# Fitting a nanobody to a tryptophan-lined, partly charged protein surface

The target is a polyketide cyclase / dehydrase and lipid transport protein from Actinomycetes, possibly one domain of it. Its chosen site poses a mixed chemical problem. Tryptophans W49, W53, W61 and W87 sit among aliphatic residues such as V51, V114, V117 and V121, which favor greasy partners. Yet R111 and E125 are charged, and E82, N81 and N83 want polar partners. A binder must serve both without burying polar groups unpaired.

Target: MPKNLEATVDILAAPERVWQIVSDLSRMPEFSPMTRKMIPLGTPKAGTWTVNWNKDGWKVWPTSSRIVRFEPEREFAFRMNENGTTWSFTLEPIANGTRLTERRDVSAGVRWPVRKVIDTVLGGEPAFEENLLDGMKKTLAAIKAAAEAA

The binder is a nanobody, numbered here sequentially along its chain rather than by an antibody scheme.

Starting nanobody: QVQLVESGGGLVQPGGSLRLSCAASGSDISDYSIGWYRQAPGKQRELVAHILIIGVTNYADSVKGRFTISRDNAKNTVYLQMNSLKPEDTAVYYCNEYVALGGPGGTRKVLGGGSWGQGTQVTVSS

Predicted complex (target, then binder):
């Protein structure tokens, strides 16, 4: 069974500033090395579809997602259609800024044939999920750097 | 849940054309991202083309410009139009749910999502 993954960073910036950066999908390629583009089909809000162009070296492939939660200064979450995973960024005010948490959750509502493939791929390679967690940490570090560079 | 049946294969000369059909039953094809895959003898199955639920298409480099994937919701069918066929296109062709990993800090593998059907044989030979 693939794990739910979580990474957290503390950012010396107000939640408003962090939200402006995290919720701007046009900047996702700056933070996620595996993202070429993330394009909302309309104003970002709960229910909005996105087209995601992913990259790994020379490989480029599309996926789609639906924004499932869009709560300013609190949470941005989207569910990937082609694998049933939900990615989220959660903001928590702290004394000197914002605690930003990135999560990848594998939903129990994923259709059985897709779930079987995901369980096999994600749960069968420990190095694969370690690489995912490393990527999540890099994304958070990049967001932190952007938020603190004002 | 969705049952997908491939058809339209056959024997064709190099430079010829075929149109493959992926007919869905048990569910509405418009609710799924669908991929066409192929497997030549002794080779691993590979993704040839796919169409996302929202209509975006993508192709393997080896078929780009020659193959076109399309969807007809009224007929509950996804098609693969194959033009300028080459002997190296010889394979059994399958359709399946398109599954791909991706997202912020994520991975990017492309996989089939469901049970594989019997497929449809395409043979390109003089």
């Amino acid at each position: 069974m693939p794990k739910n993954l979580e990474a957290t960073v503390d950012i010396l910036a107000a939640p408003e500033r962090v939200w402006q950066i995290v919720s701007d999908l046009s900047r996702m390629p700056e933070f996620s090395p595996m993202t070429r583009k993330m394009i909302p089909l309309g104003t970002p809000k709960a229910g909005t579809w996105t087209v995601n162009w992913n990259k790994d070296g020379w490989k480029v492939w599309p996926t789609s997602s639906r924004i499932v939660r869009f709560e300013p200064e609190r949470e941005f979450a989207f569910r990937m259609n082609e694998n049933g995973t939900t990615w989220s960024f959660t903001l928590e005010p702290i004394a000197n800024g914002t605690r930003l948490t990135e999560r990848r959750d594998v939903s129990a509502g994923v259709r059985w044939p897709v779930r079987k493939v995901i369980d096999t791929v994600l749960g069968g390679e420990p190095a694969f999920e370690e690489n995912l967690l490393d990527g999540m940490k890099k994304t958070l570090a990049a967001i932190k750097a952007a938020a603190e560079a004002a | 849940q969705v049952q997908l049946v491939e058809s339209g294969g056959g024997l064709v000369q190099p430079g010829g054309s075929l149109r493959l059909s992926c007919a869905a039953s048990g569910s509405d094809i418009s609710d799924y991202s669908i991929g066409w895959y192929r497997q030549a003898p002794g080779k691993q199955r590979e993704l040839v083309a796919h169409i996302l639920i929202i209509g975006v298409t993508n192709y393997a480099d080896s078929v780009k410009g020659r193959f076109t994937i399309s969807r007809d919701n009224a007929k509950n069918t996804v098609y693969l139009q194959m033009n300028s066929l080459k002997p190296e296109d010889t394979a059994v062709y399958y359709c399946n749910e398109y599954v791909a990993l991706g997202g912020p800090g994520g991975t990017r593998k492309v996989l089939g999502g469901g049970s594989w059907g019997q497929g449809t044989q395409v043979t390109v030979s003089s």

In the starting model, CDR2 residues L52, I54 and V56 lie on the target's strands, while CDR3 supplies most other contacts, including a salt bridge from E97 to the target's R111. Nothing here has been tested at the bench: structures and effects on binding alike are model predictions. Each variant is compared with the template, the strongest predicted design so far.

## I54W

Q: In CDR2, I54 packs on the target's W49, V51 and S64. What happens when this aliphatic side chain becomes a large aromatic one?

A: The modelled interaction gets much weaker, and the template keeps I54. The model cannot place W54 reliably, so there are no new contacts to read. Tryptophan's greater bulk may be hard to fit where isoleucine sat.

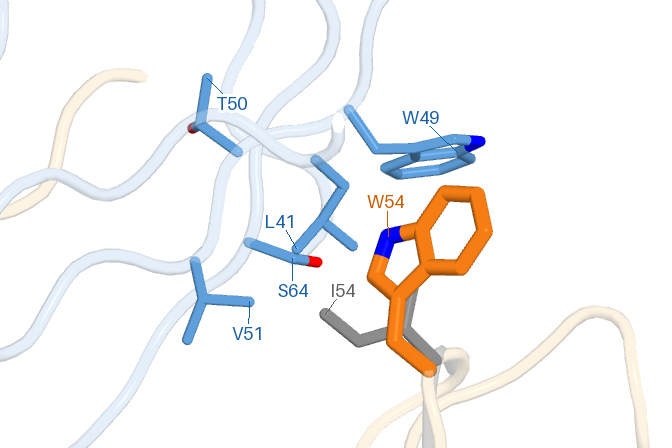
I54W laid onto the earlier design's pose, with the old side chain gray, the new one orange and target residues including W49, V51 and S64 blue. In every panel, a dashed line is a polar contact in that particular model; the text counts only contacts that most of the models share.

## G106I

Q: G106, in CDR3, has no side chain and makes only slight contact with the target's M34 and L132. What does an isoleucine do here?

A: The modelled interaction gets stronger, and G106I joins the template. I106 now packs on the target's M34, N131, L132 and G135. Nearby, the backbone of G102 gains an H-bond to N83, T107 reaches N54, and L101 trades L122 for V121. The likely gain is nonpolar contact that glycine cannot offer.

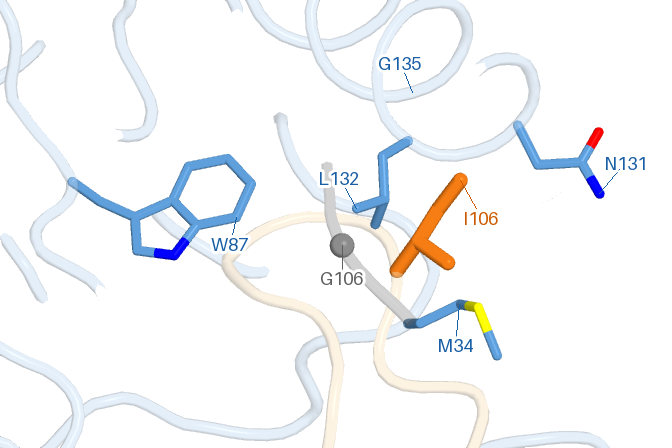
G106I beside target residues M34, W87, N131, L132 and G135.

## I54Y/L101I

Q: This variant puts tyrosine at position 54 and swaps L101, a CDR3 residue on the target's I118, V121 and F128, for its isomer. How does the pair fare?

A: Much weaker, by the model's estimate, so neither change is kept. Y54 still meets W49 but exchanges V51 and S64 for N81. I101 stays among nonpolar residues, touching V114, I118, L122 and F128. Elsewhere, S33 loses its contacts with E82 and Y32 leaves R111. Those polar losses may matter, but the pair does not show which change is responsible.

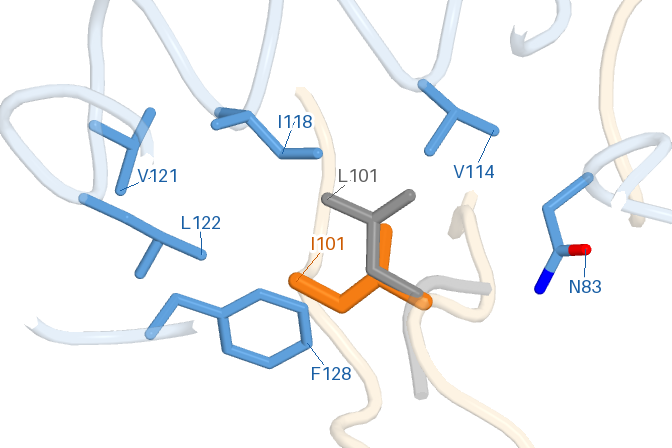
L101I beside target residues including V114, I118, V121, L122 and F128.

## L52Y

Q: L52 in CDR2 packs on the target's P62, T63 and E82. Can a tyrosine, larger and carrying a hydroxyl, take over?

A: The modelled interaction becomes much weaker, and L52 stays in the template. Y52 has no dependable position in the model, so the contacts cannot explain the drop. Added size and polarity at a leucine site are plausible causes.

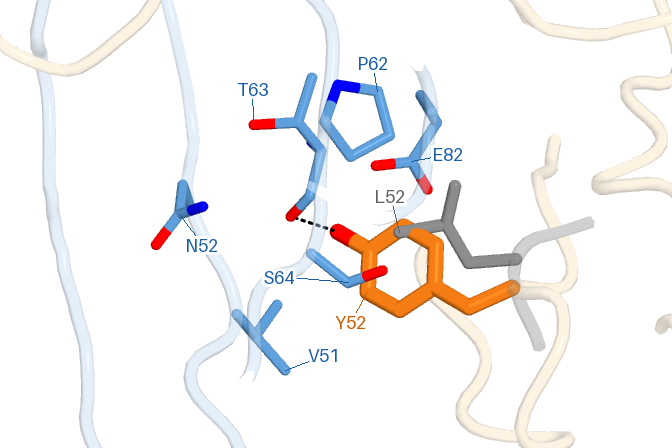
L52Y beside target residues including V51, P62, T63, S64 and E82.

## G113K

Q: G113, late in CDR3, lies lightly against the target's P113, V114 and V117. What if it gains a long, positively charged side chain?

A: A much weaker modelled interaction results, and the template is unchanged. The lysine's placement is too uncertain to interpret. A charge beside proline and valines, with no acidic partner seen, is a reasonable suspect.

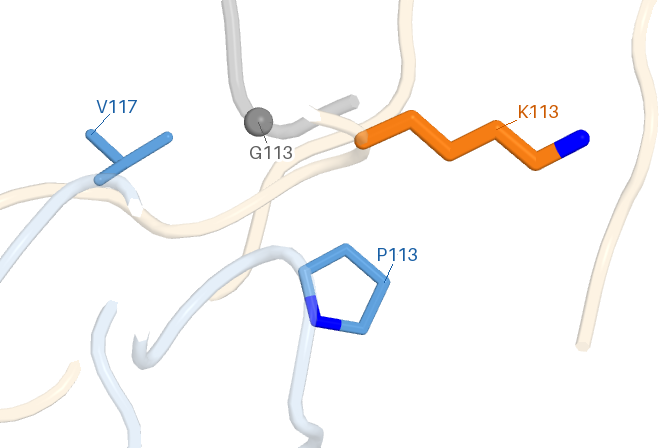
G113K laid onto the earlier design's pose, with target residues P113 and V117.

## Y98W

Q: Y98 in CDR3 packs on the target's E82. Does another aromatic, tryptophan, serve as well?

A: It does not: the modelled interaction gets much weaker, and Y98 remains. The model gives no trustworthy position for W98. Tryptophan is bulkier and lacks tyrosine's hydroxyl, and either difference could count.

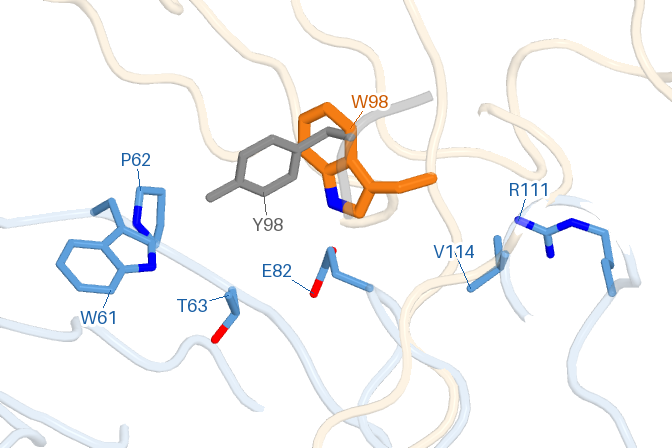
Y98W laid onto the earlier design's pose, with target residues including W61, P62, E82 and R111.

## A100V

Q: A100 in CDR3 pairs backbone to backbone with the target's E82, and its backbone also H-bonds to N83. What does a slightly larger side chain change?

A: Almost nothing: the modelled interaction stays level, and the template keeps alanine. V100 retains both H-bonds and adds packing on T63 and E82. The backbone bonds probably matter more here than the extra side-chain contact.

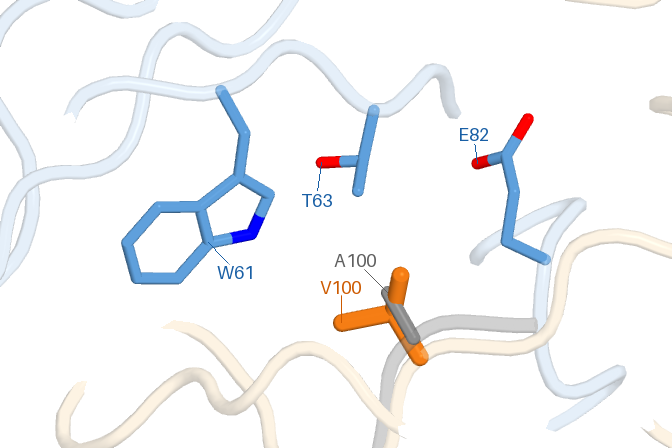
A100V beside target residues W61, T63 and E82.

## H50S/E97Y/G103V/P104T

Q: Four changes come together. H50 packs on the target's P62, E97 forms the salt bridge with R111, G103 lightly meets W87, and P104 packs on F78 and W87. What is the combined effect?

A: The modelled interaction is much weaker, and all four changes are dropped. None of the new side chains is placed with confidence. Losing the negative charge opposite R111 is one likely cost, but the variant cannot apportion blame.

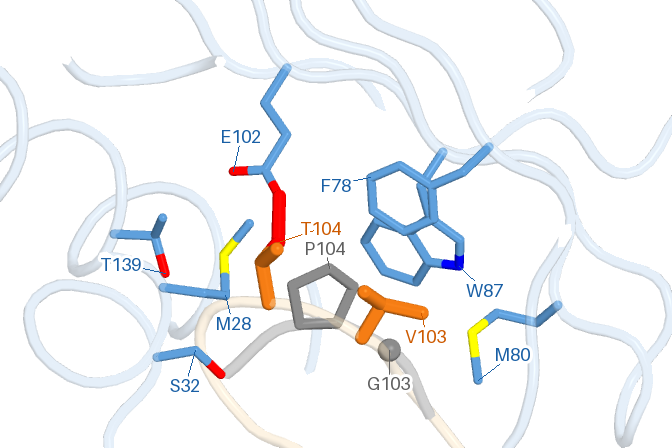
P104T and G103V beside target residues including S32, F78, M80 and W87.

## L52F/I53M/R108K/G113V

Q: Here L52 becomes aromatic, I53 (on the target's N81) becomes methionine, R108 (on F128) becomes lysine, and G113 becomes valine. Do these milder swaps hold the interface?

A: They leave it much weaker in the model, and the template stands. F52 actually gains contacts, covering V51, P62, T63, S64 and E82. Meanwhile M53, K108 and V113 touch the target only lightly, and I54 and V56 lose V51. Reduced nonpolar packing around F52 may offset its gains, though no single change can be blamed.

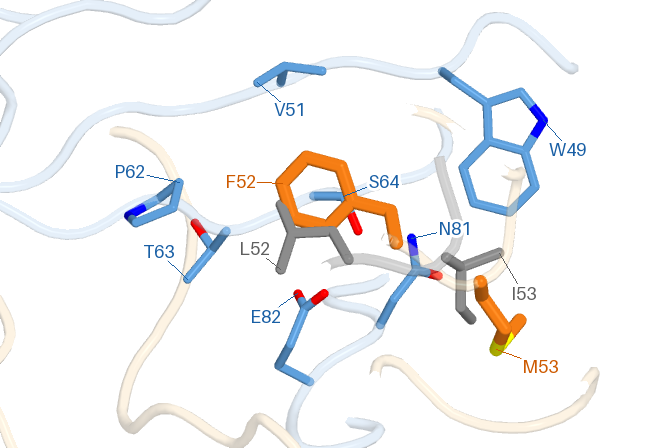
L52F and I53M beside target residues including W49, V51, P62, N81 and E82.

## N58R/Y98F

Q: N58 in CDR2 packs on the target's P62. What happens when it becomes arginine while Y98 loses its hydroxyl?

A: The modelled interaction again becomes much weaker, so neither change carries forward. R58 keeps P62 and gains an H-bond to the backbone of V60, and F98 still packs on E82. But Y32 leaves R111, L52 leaves E82 and L101 leaves V121. These losses fit the result without showing which change causes them.

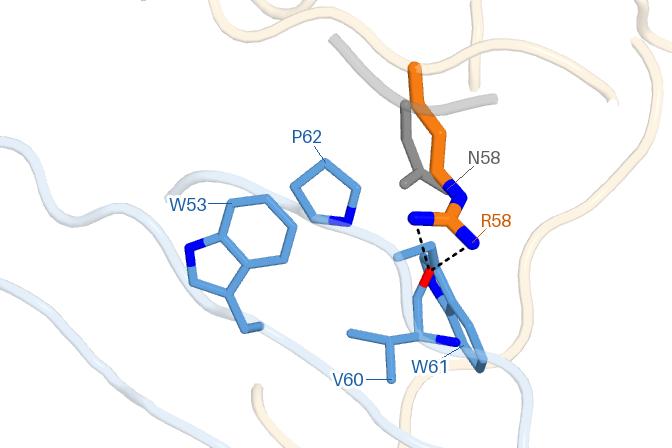
N58R beside target residues W53, V60, W61 and P62.

## I54P/K109P

Q: Two prolines enter: one replaces I54 on the target's W49, V51 and S64, the other replaces K109, a CDR3 residue with no steady contact in the template. What do they do?

A: The modelled interaction gets stronger, and both prolines enter the template. P54 keeps W49 and S64 but gives up V51, while P109 packs on W61. L52 and I53 also gain contacts, on S64 and W49, and the backbone of D31 H-bonds to R111. Proline is nonpolar and suits tryptophan neighbors, but the two contributions are not separated.

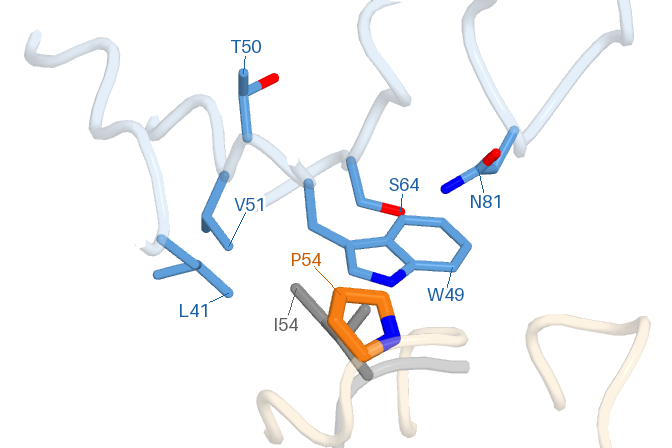
I54P beside target residues including L41, W49, V51, S64 and N81.

## V56I/Y98R

Q: V56 in CDR2 packs on the target's V51, and Y98 on E82. What follows from a longer aliphatic at 56 and a positive charge at 98?

A: A much weaker modelled interaction follows, and the template is retained. I56 keeps V51 and adds L41. R98 H-bonds to the backbone of P62 but no longer packs on E82, while P54 loses S64 and N58 loses P62. The lost packing may outweigh the new bond, though the changes were not tried apart.

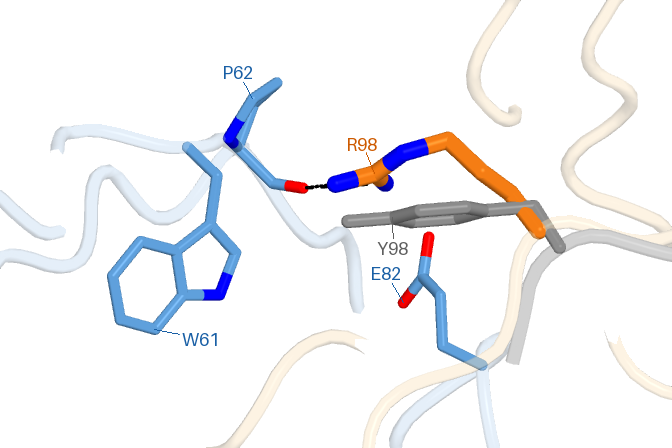
Y98R beside target residues W61, P62 and E82.

## Y32W/N58L/A100P/T107S

Q: This variant changes Y32, lightly touching the target's R111; N58, on P62; A100, with its backbone bonds to E82 and N83; and T107, on N54 and W61. Does the interface tolerate all four?

A: The model says no: the interaction gets much weaker, and none is kept. The new side chains have no reliable placement. Proline lacks a backbone N–H, so A100P may disturb the backbone pairing, but that remains a guess within a group of four.

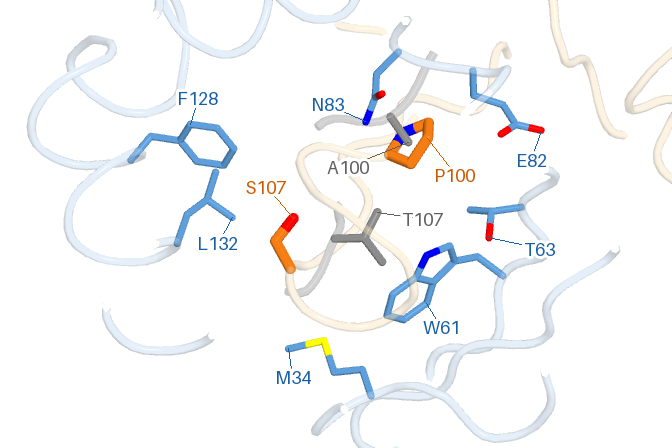
A100P and T107S beside target residues including M34, W61, E82, N83 and F128.

## R108Y

Q: R108 in CDR3 only grazes the target's F128. Does an aromatic side chain make better use of it?

A: The modelled interaction is essentially unchanged, so arginine stays. Y108 does pack on F128, as expected between aromatics. That contact probably adds too little to matter, or replaces something arginine provides.

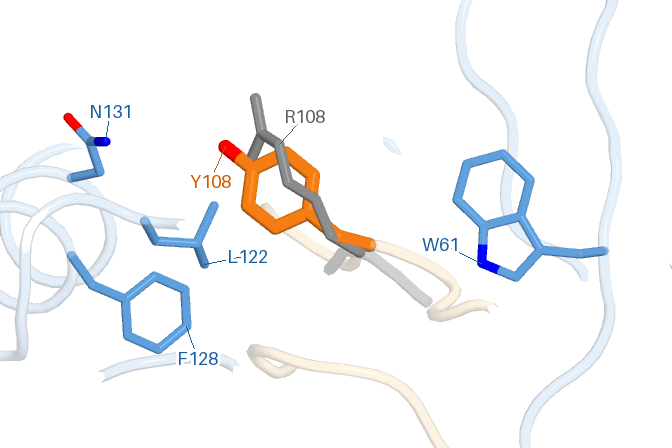
R108Y beside target residues W61, L122, F128 and N131.

## G102F

Q: G102 in CDR3 offers the target's N83 a backbone H-bond. What if it carries a large aromatic side chain?

A: The modelled interaction gets plainly weaker, and glycine remains. F102 packs on N54, M80 and W87, but the bond to N83 disappears, P104 loses F78 and W87, and D31 loses its bond to R111. The new aromatic contact seems not to repay those losses.

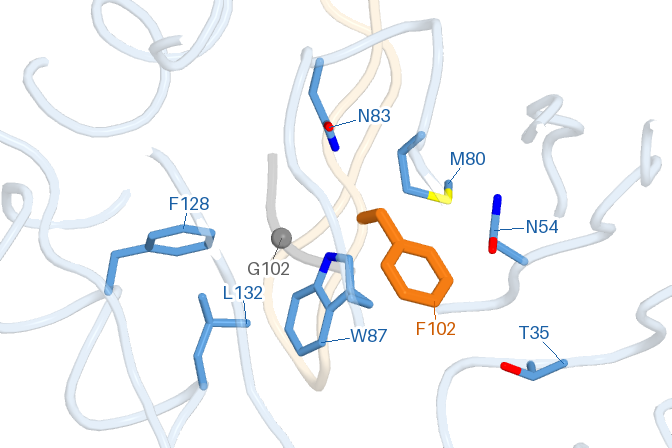
G102F beside target residues including N54, M80, N83 and W87.

## D28I/I53P/T107V/G114A

Q: Four changes arrive together: D28 in CDR1 and G114 in CDR3 have no steady contact, I53 packs on the target's W49 and N81, and T107 on N54 and W61. How does the set perform?

A: The modelled interaction gets stronger, and all four enter the template. P53 and V107 keep the old contacts, A114 adds P113, and I28 still touches nothing steadily. Around them, S33 H-bonds to N81, H50 H-bonds to the backbone of P62, and P54 reaches L41, while D31 loses R111 and V99 loses P113. Better polar pairing may help, but the credit cannot be divided.

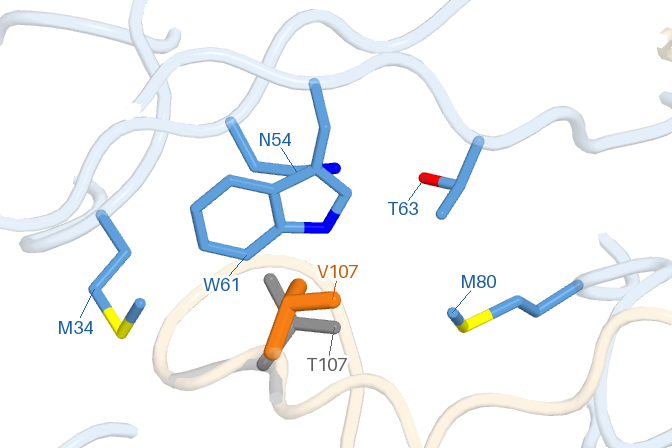
T107V beside target residues M34, N54, W61, T63 and M80.

## Y32V/V99L/V107I/A114V

Q: Now four positions turn to other aliphatics: Y32 on the target's R111, V99 on V114, V107 on N54 and W61, and A114 on P113. Is there more to gain?

A: Not noticeably: the modelled interaction holds steady, and the template does not change. I107 adds M34 and T63, L99 keeps V114, and V114 of the binder swaps P113 for V117. V32, however, gives up R111 for a slight touch on N81. Gains and losses may cancel.

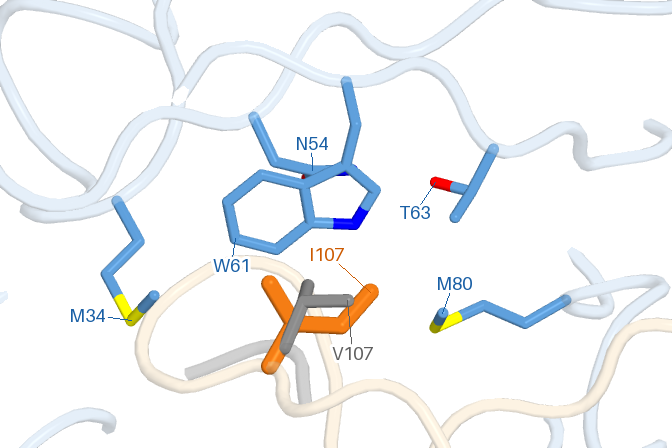
V107I beside target residues M34, N54, W61, T63 and M80.

## L101I/I106M

Q: L101 packs on the target's I118, V121 and F128, and I106 on M34, F128, N131 and L132. Do similar nonpolar side chains do the same work?

A: Yes, about equally: the modelled interaction shows no real shift, and the template stays put. I101 loses V121 and M106 loses M34, while V110 gains V121 and R108 leaves F128. Similar size and polarity probably explain the small effect.

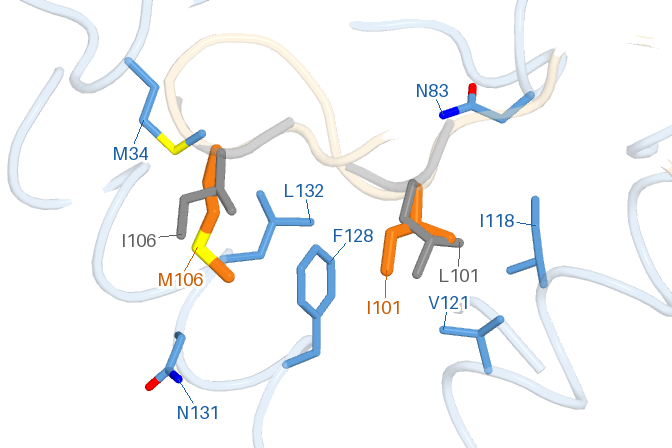
I106M and L101I beside target residues including M34, I118, V121, F128 and L132.

## The strongest predicted design

The final template carries G106I, I54P, K109P, D28I, I53P, T107V and G114A. Its modelled interaction is much stronger than the starting design's.

Final nanobody: QVQLVESGGGLVQPGGSLRLSCAASGSIISDYSIGWYRQAPGKQRELVAHILPPGVTNYADSVKGRFTISRDNAKNTVYLQMNSLKPEDTAVYYCNEYVALGGPGIVRPVLGGASWGQGTQVTVSS

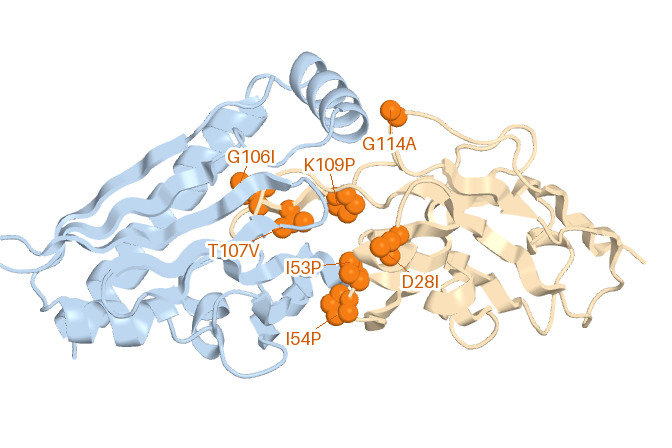
The whole final complex, with the target pale blue, the binder pale orange and the side chains that differ from the start shown as orange spheres.

## What this target wants from a binder

The predictions favor a nonpolar CDR3 side chain at 106, facing the target's M34, F128 and L132; this is the clearest lesson, since G106I was tried alone. Leucine at 101 suits the neighboring I118, V121 and F128, and isoleucine appears tolerable there. At 107, valine on N54 and W61 belongs to a favorable set, and isoleucine to a neutral one.

In CDR2, the predictions favor compact nonpolar residues against W49: prolines at 53 and 54 both came in with successful groups, whereas tryptophan at 54 is costly by itself. Leucine at 52 is best left alone, as tyrosine weakens the prediction and phenylalanine does not rescue a mixed variant.

Polar pairing matters too. The model keeps E97 opposite R111, S33 near N81 and E82, and backbone bonds from A100 and G102 to the target's E82 and N83. Valine is harmless at 100, but phenylalanine at 102 is not. Tyrosine is the favored choice at 98: tryptophan alone is costly there, and phenylalanine and arginine appear only in weakened pairs. Position 108 is more forgiving, accepting arginine or tyrosine.

What to avoid, on these predictions, is lysine at 113 beside P113 and V117, bulky aromatics in tight places, and trading established polar contacts for extra greasy surface. Where changes came together, as at 28, 53, 58, 109 and 114, the lessons remain tentative.